The target is L antigen family member 3 from Ditrysia.

Target sequence: MDISLTIPLPSAESASLARDVLSVDKELKRSGVQRKIEINAENLVITFHGNDLKKLRVAVNSMIQNIILIVKTIEQFK

Starting antibody Fv, numbered sequentially along each chain: VH: EVQLQESGAELMKPGASVKISCKATGYTFALYFMEWIKQRPGHSLEWIGEILVAQGIIYYNEKVKGKVTFTADASSNTAYMQLSSLTSEDSAVYYCARLAGGGDYWGQGTTLTVSS VL: DIELTQSPATLSVTPGDSVSLSCRASQSISDTLHWYQQKSHESPRLLIKYASESVSGIPSRFSGSGSGTDFTLSINSVETEDFGVYFCQQSFSRPKTFGGGTKLDIK

Computed backbone of the complex, before any changes:
């Protein structure tokens, strides 16, 4: 099962930063959900793959909350 | 213009500690990873770790855990790397940098020589 | 840790030759592979990011390809200023790692 998120950010630089911050968490996750974080111009593109819908939903929700925090922090330093 | 300026070359004795600085100008210091990279003569680049002030992230390569400490002073836009219990294996050029995801800026390198 | 294996270790060429440098990752790293050039006594310089994305200020003769585990840096018509060591670097997971380098020499 695959879920895809496409999240436009203010700039390609912001998308690169967000990808780099989010990639730190990859080593800490043991959820049984595989994720892939890509950039297309200013868009952050995240795909999730897994066999358990409950775990997929948790992973997607957690990702969204992390991205919200990252964007708010970037805006705070503008 | 983005610039990363490192502290000058160091000549140290085994067992001592040293603190290398990296002063950043031309950008919002807290928003970007500051990366630290080691390069021994005749060797490849070795990633030591990184600090990101705004997100509260410090990550050390496990191979240098206990050897290296990162700090930063946001008021002076300066990142620091402290190396402890120096040995000849610590003799290298040390770079601070913003790598590909951070725009690709490098300090000039700090040469550390530990004479045994 | 993700190992990056670069080949060849040294490549001797005549200016005007076209060359390809290889970087192989020990596991899939998607497209999160970057290429750097380092000349003697200088800091590294980014050439290609995310396997194939161009970098502003870098000559168009440099290009990258690959995804997953096998990556290639191509240099069309090598110039004398292209001497140096070329490193690949992954940012897929921590620790970030560099390859061992490929030295590009004049023949």
């Amino acid at each position: 099962m695959d879920i895809s998120l496409t999240i436009p950010l203010p700039s390609a630089e912001s998308a690169s930063l967000a990808r780099d911050v989010l990639s730190v968490d990859k080593e800490l996750k043991r959820s049984g959900v595989q994720r892939k974080i890509e950039i297309n111009a200013e868009n952050l593109v995240i795909t999730f793959h897994g066999n358990d819908l409950k775990k997929l939903r948790v992973a997607v929700n957690s990702m969204i909350q992390n991205i919200i925090l990252i964007v708010k922090t970037i805006e705070q330093f503008k | 213009e983005v610039q990363l300026q490192e502290s000058g070359a160091e000549l140290m004795k085994p067992g001592a500690s040293v603190k290398i600085s990296c002063k950043a100008t031309g950008y919002t210091f807290a928003l970007y990873f500051m990366e630290w990279i080691k390069q021994r003569p005749g060797h490849s680049l070795e990633w030591i770790g990184e600090i990101l002030v705004a997100q509260g992230i410090i990550y050390y390569n496990e191979k240098v855990k206990g050897k290296v400490t990162f700090t930063a002073d946001a008021s002076s836009n300066t990142a620091y790397m402290q190396l402890s219990s120096l040995t000849s294996e610590d003799s290298a050029v040390y770079y601070c940098a913003r790598l590909a995801g951070g725009g690709d800026y490098w300090g000039q390198g700090t040469t550390l020589t530990v004479s045994s | 840790d993700i190992e990056l294996t670069q080949s060849p270790a040294t490549l001797s060429v005549t200016p005007g030759d076209s060359v390809s440098l290889s970087c192989r990752a020990s596991q899939s790293i998607s497209d999160t592979l970057h290429w750097y050039q380092q000349k003697s006594h200088e800091s590294p310089r980014l050439l290609i990011k995310y396997a194939s994305e161009s970098v502003s200020g870098i000559p168009s003769r440099f290009s990258g390809s690959g995804s997953g585990t096998d990556f290639t840096l191509s240099i069309n018509s090598v110039e004398t200023e292209d001497f140096g060591v070329y490193f690949c670097q992954q940012s897929f997971s921590r620790p970030k790692t560099f390859g061992g380098g490929t030295k590009l020499d004049i023949k």

All structures and changes in binding described here are computed predictions, not measurements.

The first variant combines VH Y32->R and VH G101->Y. Y32 hydrogen-bonds to and rests against target E13, while G101 grazes target S16 and L17. Predicted binding is probably worse, so the starting design remains the current lead. R32 meets target L17 and forms a salt bridge with D20, and Y101 contacts target S16 and makes a backbone hydrogen bond to D20. These gains may not offset the losses at target E13, which gives up both its hydrogen bond and a salt bridge with VH R98.

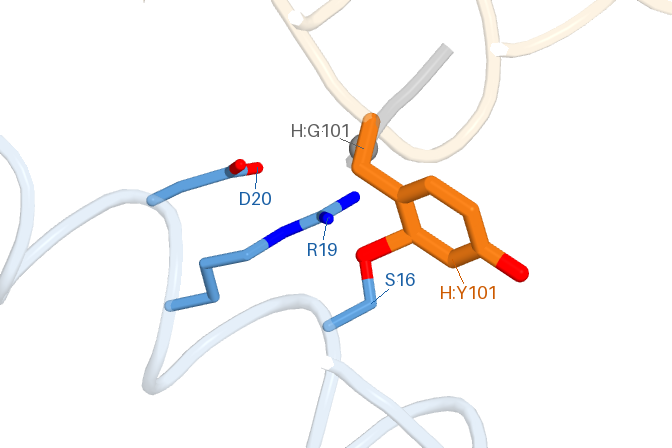
VH G101->Y near target S16, R19 and D20, with the old residue gray, the new one orange and the target's residues blue. Here and below, any dashes link polar atoms that lie close in one sampled model; the text goes by what most predictions agree on, which may be fewer bonds.

VH Q55->L and VL R94->H replace a glutamine that brushes target T73 and an arginine lying against target V24. The variant is predicted to bind better and becomes the current lead. L55 packs against target V21 and T73, and H94 keeps the V24 contact, although VH R98 loses its salt bridge to target E13. Leucine plausibly suits this largely nonpolar patch, but either mutation could contribute.

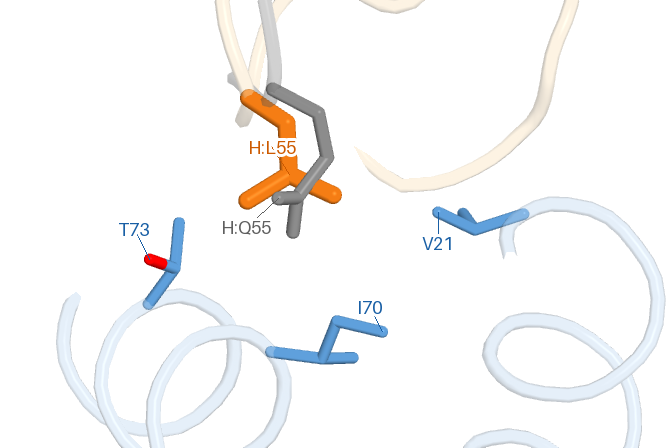
VH Q55->L beside target V21, I70 and T73.

Next come VH Y59->G and VH G101->N. Y59 lightly touches target K26, and G101 now makes a backbone hydrogen bond to target D20. Predicted binding is far worse. N101 hydrogen-bonds to target S16 and D20, but G59 has no stable contact and the antibody shifts. VL Y50 loses a hydrogen bond to target D20 and VL E53 a salt bridge to target R19, suggesting that the new bonds come at the expense of overall fit.

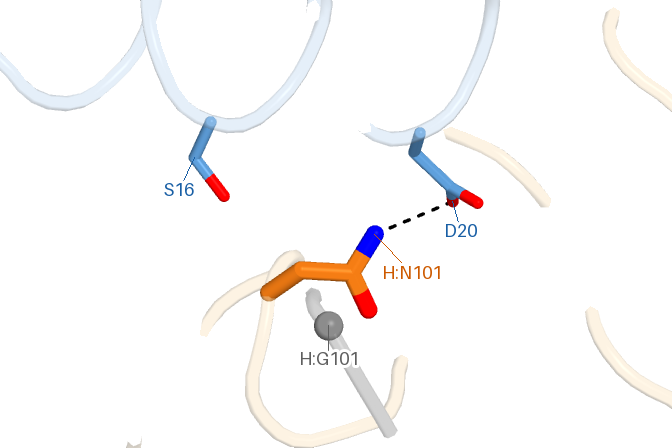
VH G101->N with target S16 and D20.

VH A100->M lengthens a residue that just reaches target D20, while VL H94->R restores the original residue against target V24. This pair is predicted to bind worse. M100 presses against target D20, and R94 still meets V24. Methionine may be a poor neighbour for a carboxylate, or the reversion may undo part of the earlier gain.

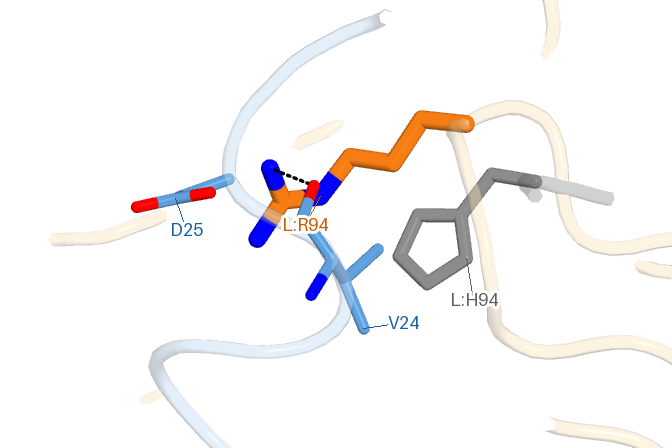
VL H94->R near target V24 and D25.

VH Y32->F and VL Y50->H alter two tyrosines: Y32 hydrogen-bonds to target E13, and Y50 lies along target R19 while hydrogen-bonding to D20. The variant is predicted to bind far worse and cannot be placed reliably on the target. Removing both hydroxyl groups from their acidic partners is a possible cause.

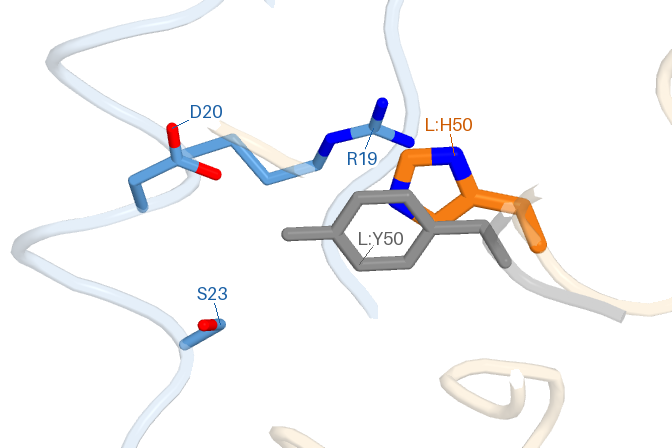
VL Y50->H overlaid on the current lead's pose, with target R19, D20 and S23.

VH L31->Y and VL S91->F introduce aromatic rings where L31 packs against target I74 and F77 and S91 skims target S23 and V24. Predicted binding is far worse, and no dependable arrangement of the complex emerges. Either ring might be too bulky for its site.

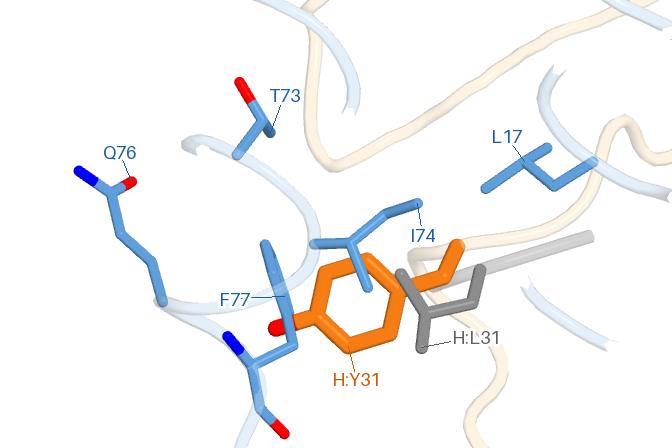
VH L31->Y overlaid on the current lead's pose, near target L17, T73, I74 and F77.

VH A100->L is paired with VL T32->N. The alanine only grazes target D20, and the threonine has no lasting target contact. This variant is predicted to bind better, and both mutations join the current lead. L100 lies across target E13, S16 and L17, whereas N32 merely brushes target S23. Leucine's broader fit along the helix is the likelier explanation, though it is not tested alone.

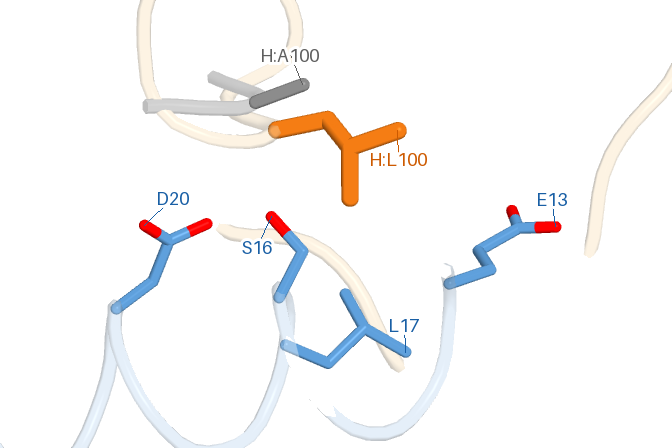
VH A100->L with target E13, S16, L17 and D20.

VL Y50->D and VL F92->L replace the tyrosine against target R19 and a phenylalanine without a regular target partner. The result is predicted to bind far worse. Neither new residue holds a contact, and VL E53 loses its salt bridge to target R19. Despite its complementary charge, aspartate seems unable to replace a ring lying along the arginine.

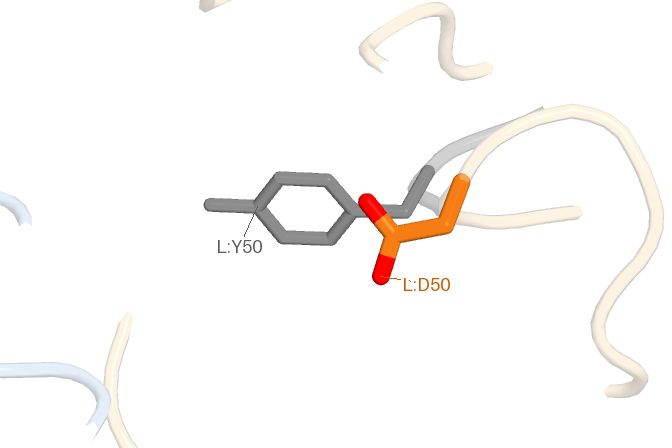
VL Y50->D with the current lead overlaid on the variant's pose and no target residue near enough to draw.

VH L100->V shortens the side chain spanning target E13, S16 and L17, and VL S30->Y enlarges one that skims target K36. Binding is predicted to be far worse, with no trustworthy placement of the antibody. Valine may lack leucine's reach, or the tyrosine may crowd the edge of the site.

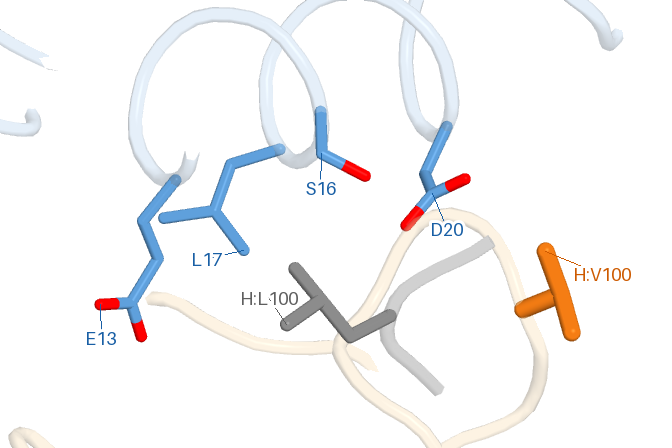
VH L100->V overlaid on the current lead's pose, with target E13, S16, L17 and D20.

In the current lead, VH L31 touches target T73, I74 and F77, and VH G101 keeps its backbone hydrogen bond to target D20. Combining VH L31->G with VH G101->L is predicted to make binding far worse. The geometry is too uncertain to assign contacts, but lost hydrophobic packing at position 31 and crowding at 101 are both plausible.

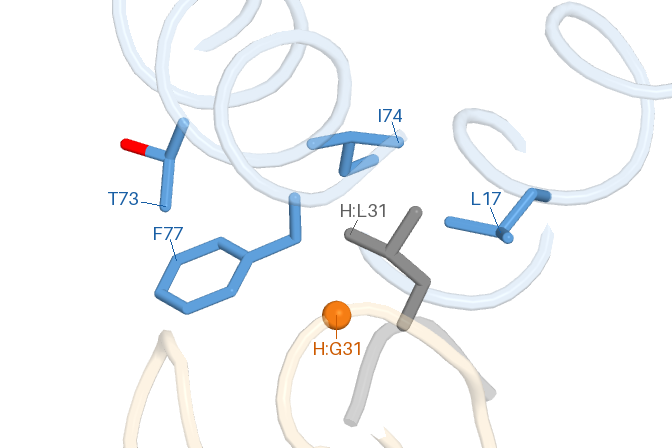
VH L31->G near target L17, T73, I74 and F77.

VH L31->Y returns, now with VL H94->L. L31 sits against target T73, I74 and F77, and H94 against target V24 and K26. The variant is predicted to bind far worse. It docks differently, with Y31 grazing target S4 and L94 meeting target A41, which suggests that the original site accommodates at least one mutation poorly.

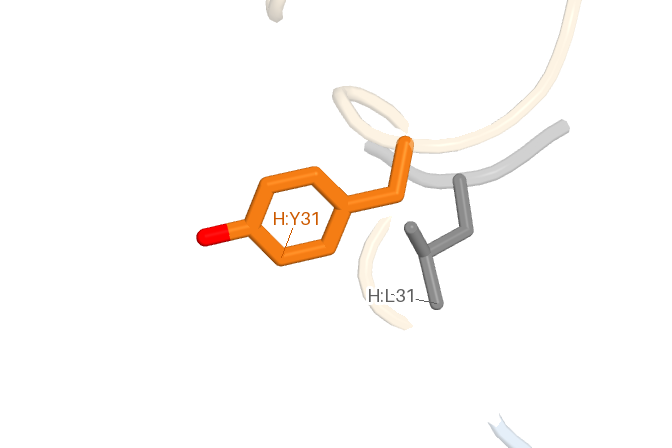
VH L31->Y with the current lead overlaid on the variant's pose and no target residue within drawing range.

VH L31->F and VL H94->K change the same leucine on target T73, I74 and F77 and the same histidine on target V24 and K26. Predicted binding is again far worse, and the model settles on no clear pose. Phenylalanine, like tyrosine, may be the wrong shape for this patch, and lysine may be repelled by target K26.

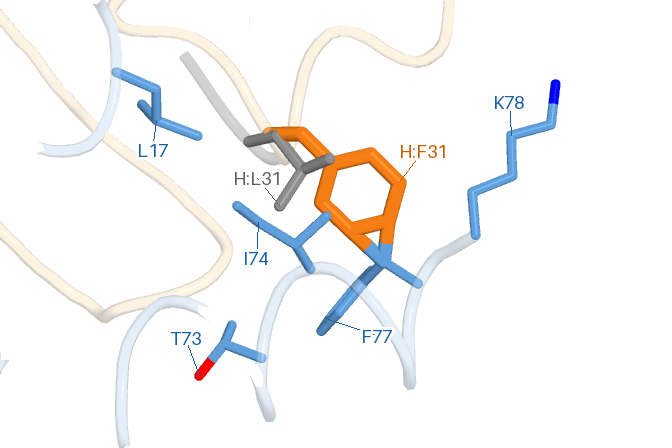
VH L31->F with target L17, T73, I74, F77 and K78.

VL E53->T and VL F92->W replace the glutamate salt-bridged to target R19 and a ring with no persistent target contact. The variant is predicted to bind about as well, and the current lead is kept. Neither new residue engages the target steadily. The salt bridge therefore appears dispensable, unless tryptophan compensates in a way the contacts do not show.

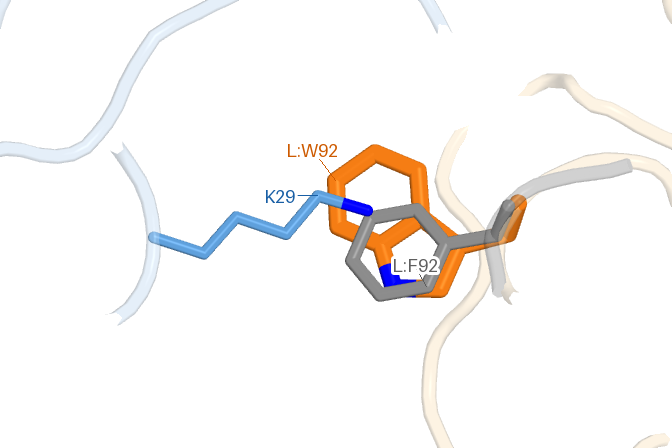
VL F92->W near target K29.

VH L31->G, at the contact with target T73, I74 and F77, is now combined with VL H94->R, at the contact with target V24 and K26. This variant is predicted to bind far worse. G31 only brushes target L17 and I74, and R94 retains just V24. The antibody shifts, separating VH L55 from target L69 and VH Y59 from target V24. L31 may help seat the neighbouring loop, although the arginine could share responsibility.

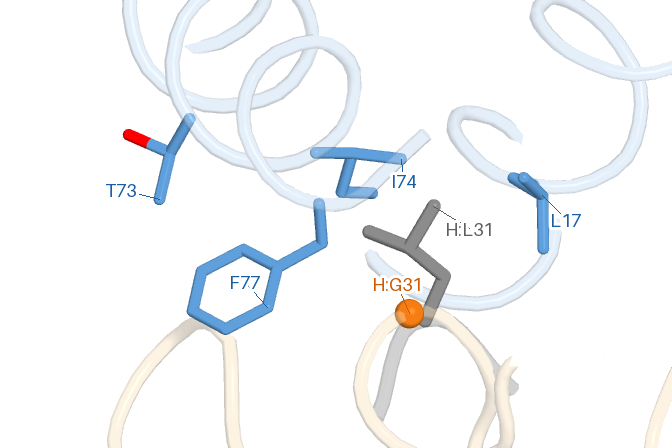
VH L31->G beside target L17, T73, I74 and F77.

VH L55->N and VH Y59->T put small polar residues where L55 meets target V21, L69 and T73 and Y59 meets target V24. Predicted binding is far worse, and the antibody's position is unresolved. Loss of nonpolar coverage over these target residues is a likely reason.

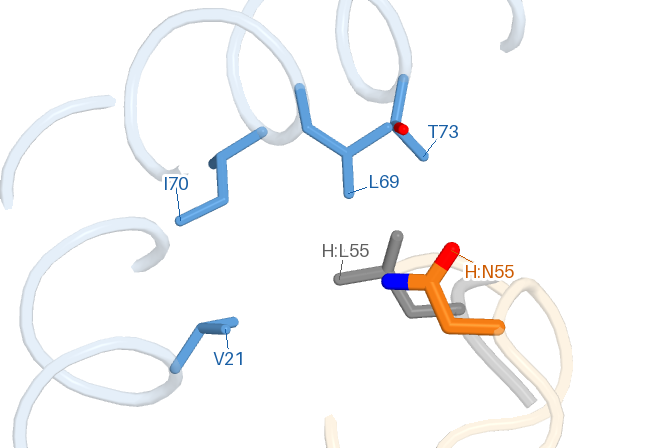
VH L55->N overlaid on the current lead's pose, with target V21, L69, I70 and T73.

The best design carries VH Q55->L, VH A100->L, VL T32->N and VL R94->H. It is predicted to bind far better than the start, with moderate confidence in the modelled interface.

Final sequence: VH: EVQLQESGAELMKPGASVKISCKATGYTFALYFMEWIKQRPGHSLEWIGEILVALGIIYYNEKVKGKVTFTADASSNTAYMQLSSLTSEDSAVYYCARLLGGGDYWGQGTTLTVSS VL: DIELTQSPATLSVTPGDSVSLSCRASQSISDNLHWYQQKSHESPRLLIKYASESVSGIPSRFSGSGSGTDFTLSINSVETEDFGVYFCQQSFSHPKTFGGGTKLDIK

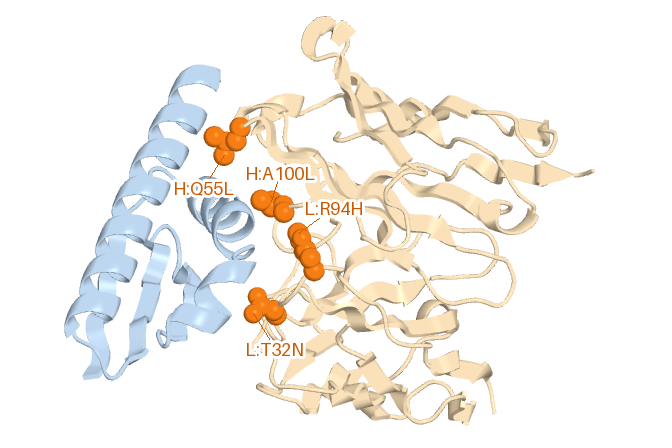
The final complex, with the target pale blue, the antibody pale orange and side chains that differ from the start as orange spheres.

The predictions favor a binder that covers the target's helices with medium-sized hydrophobic side chains: leucine at VH 31 against target T73, I74 and F77, at VH 55 against target V21, L69 and T73, and at VH 100 along target E13, S16 and L17. Around these, they favor tyrosines at VH 32, VH 59 and VL 50, facing target E13, V24 and R19 respectively. Glycine at VH 101 supplies a backbone hydrogen bond to target D20, and histidine at VL 94 fits beside target V24 and K26. Salt bridges to target E13 and R19 appear less important than packing.

The predictions disfavor glycine or aromatic rings at VH 31, larger residues at VH 101, replacement of the three tyrosines, and smaller or more polar substitutes for the leucines. Because the mutations come in pairs, each preference at a single position remains an inference.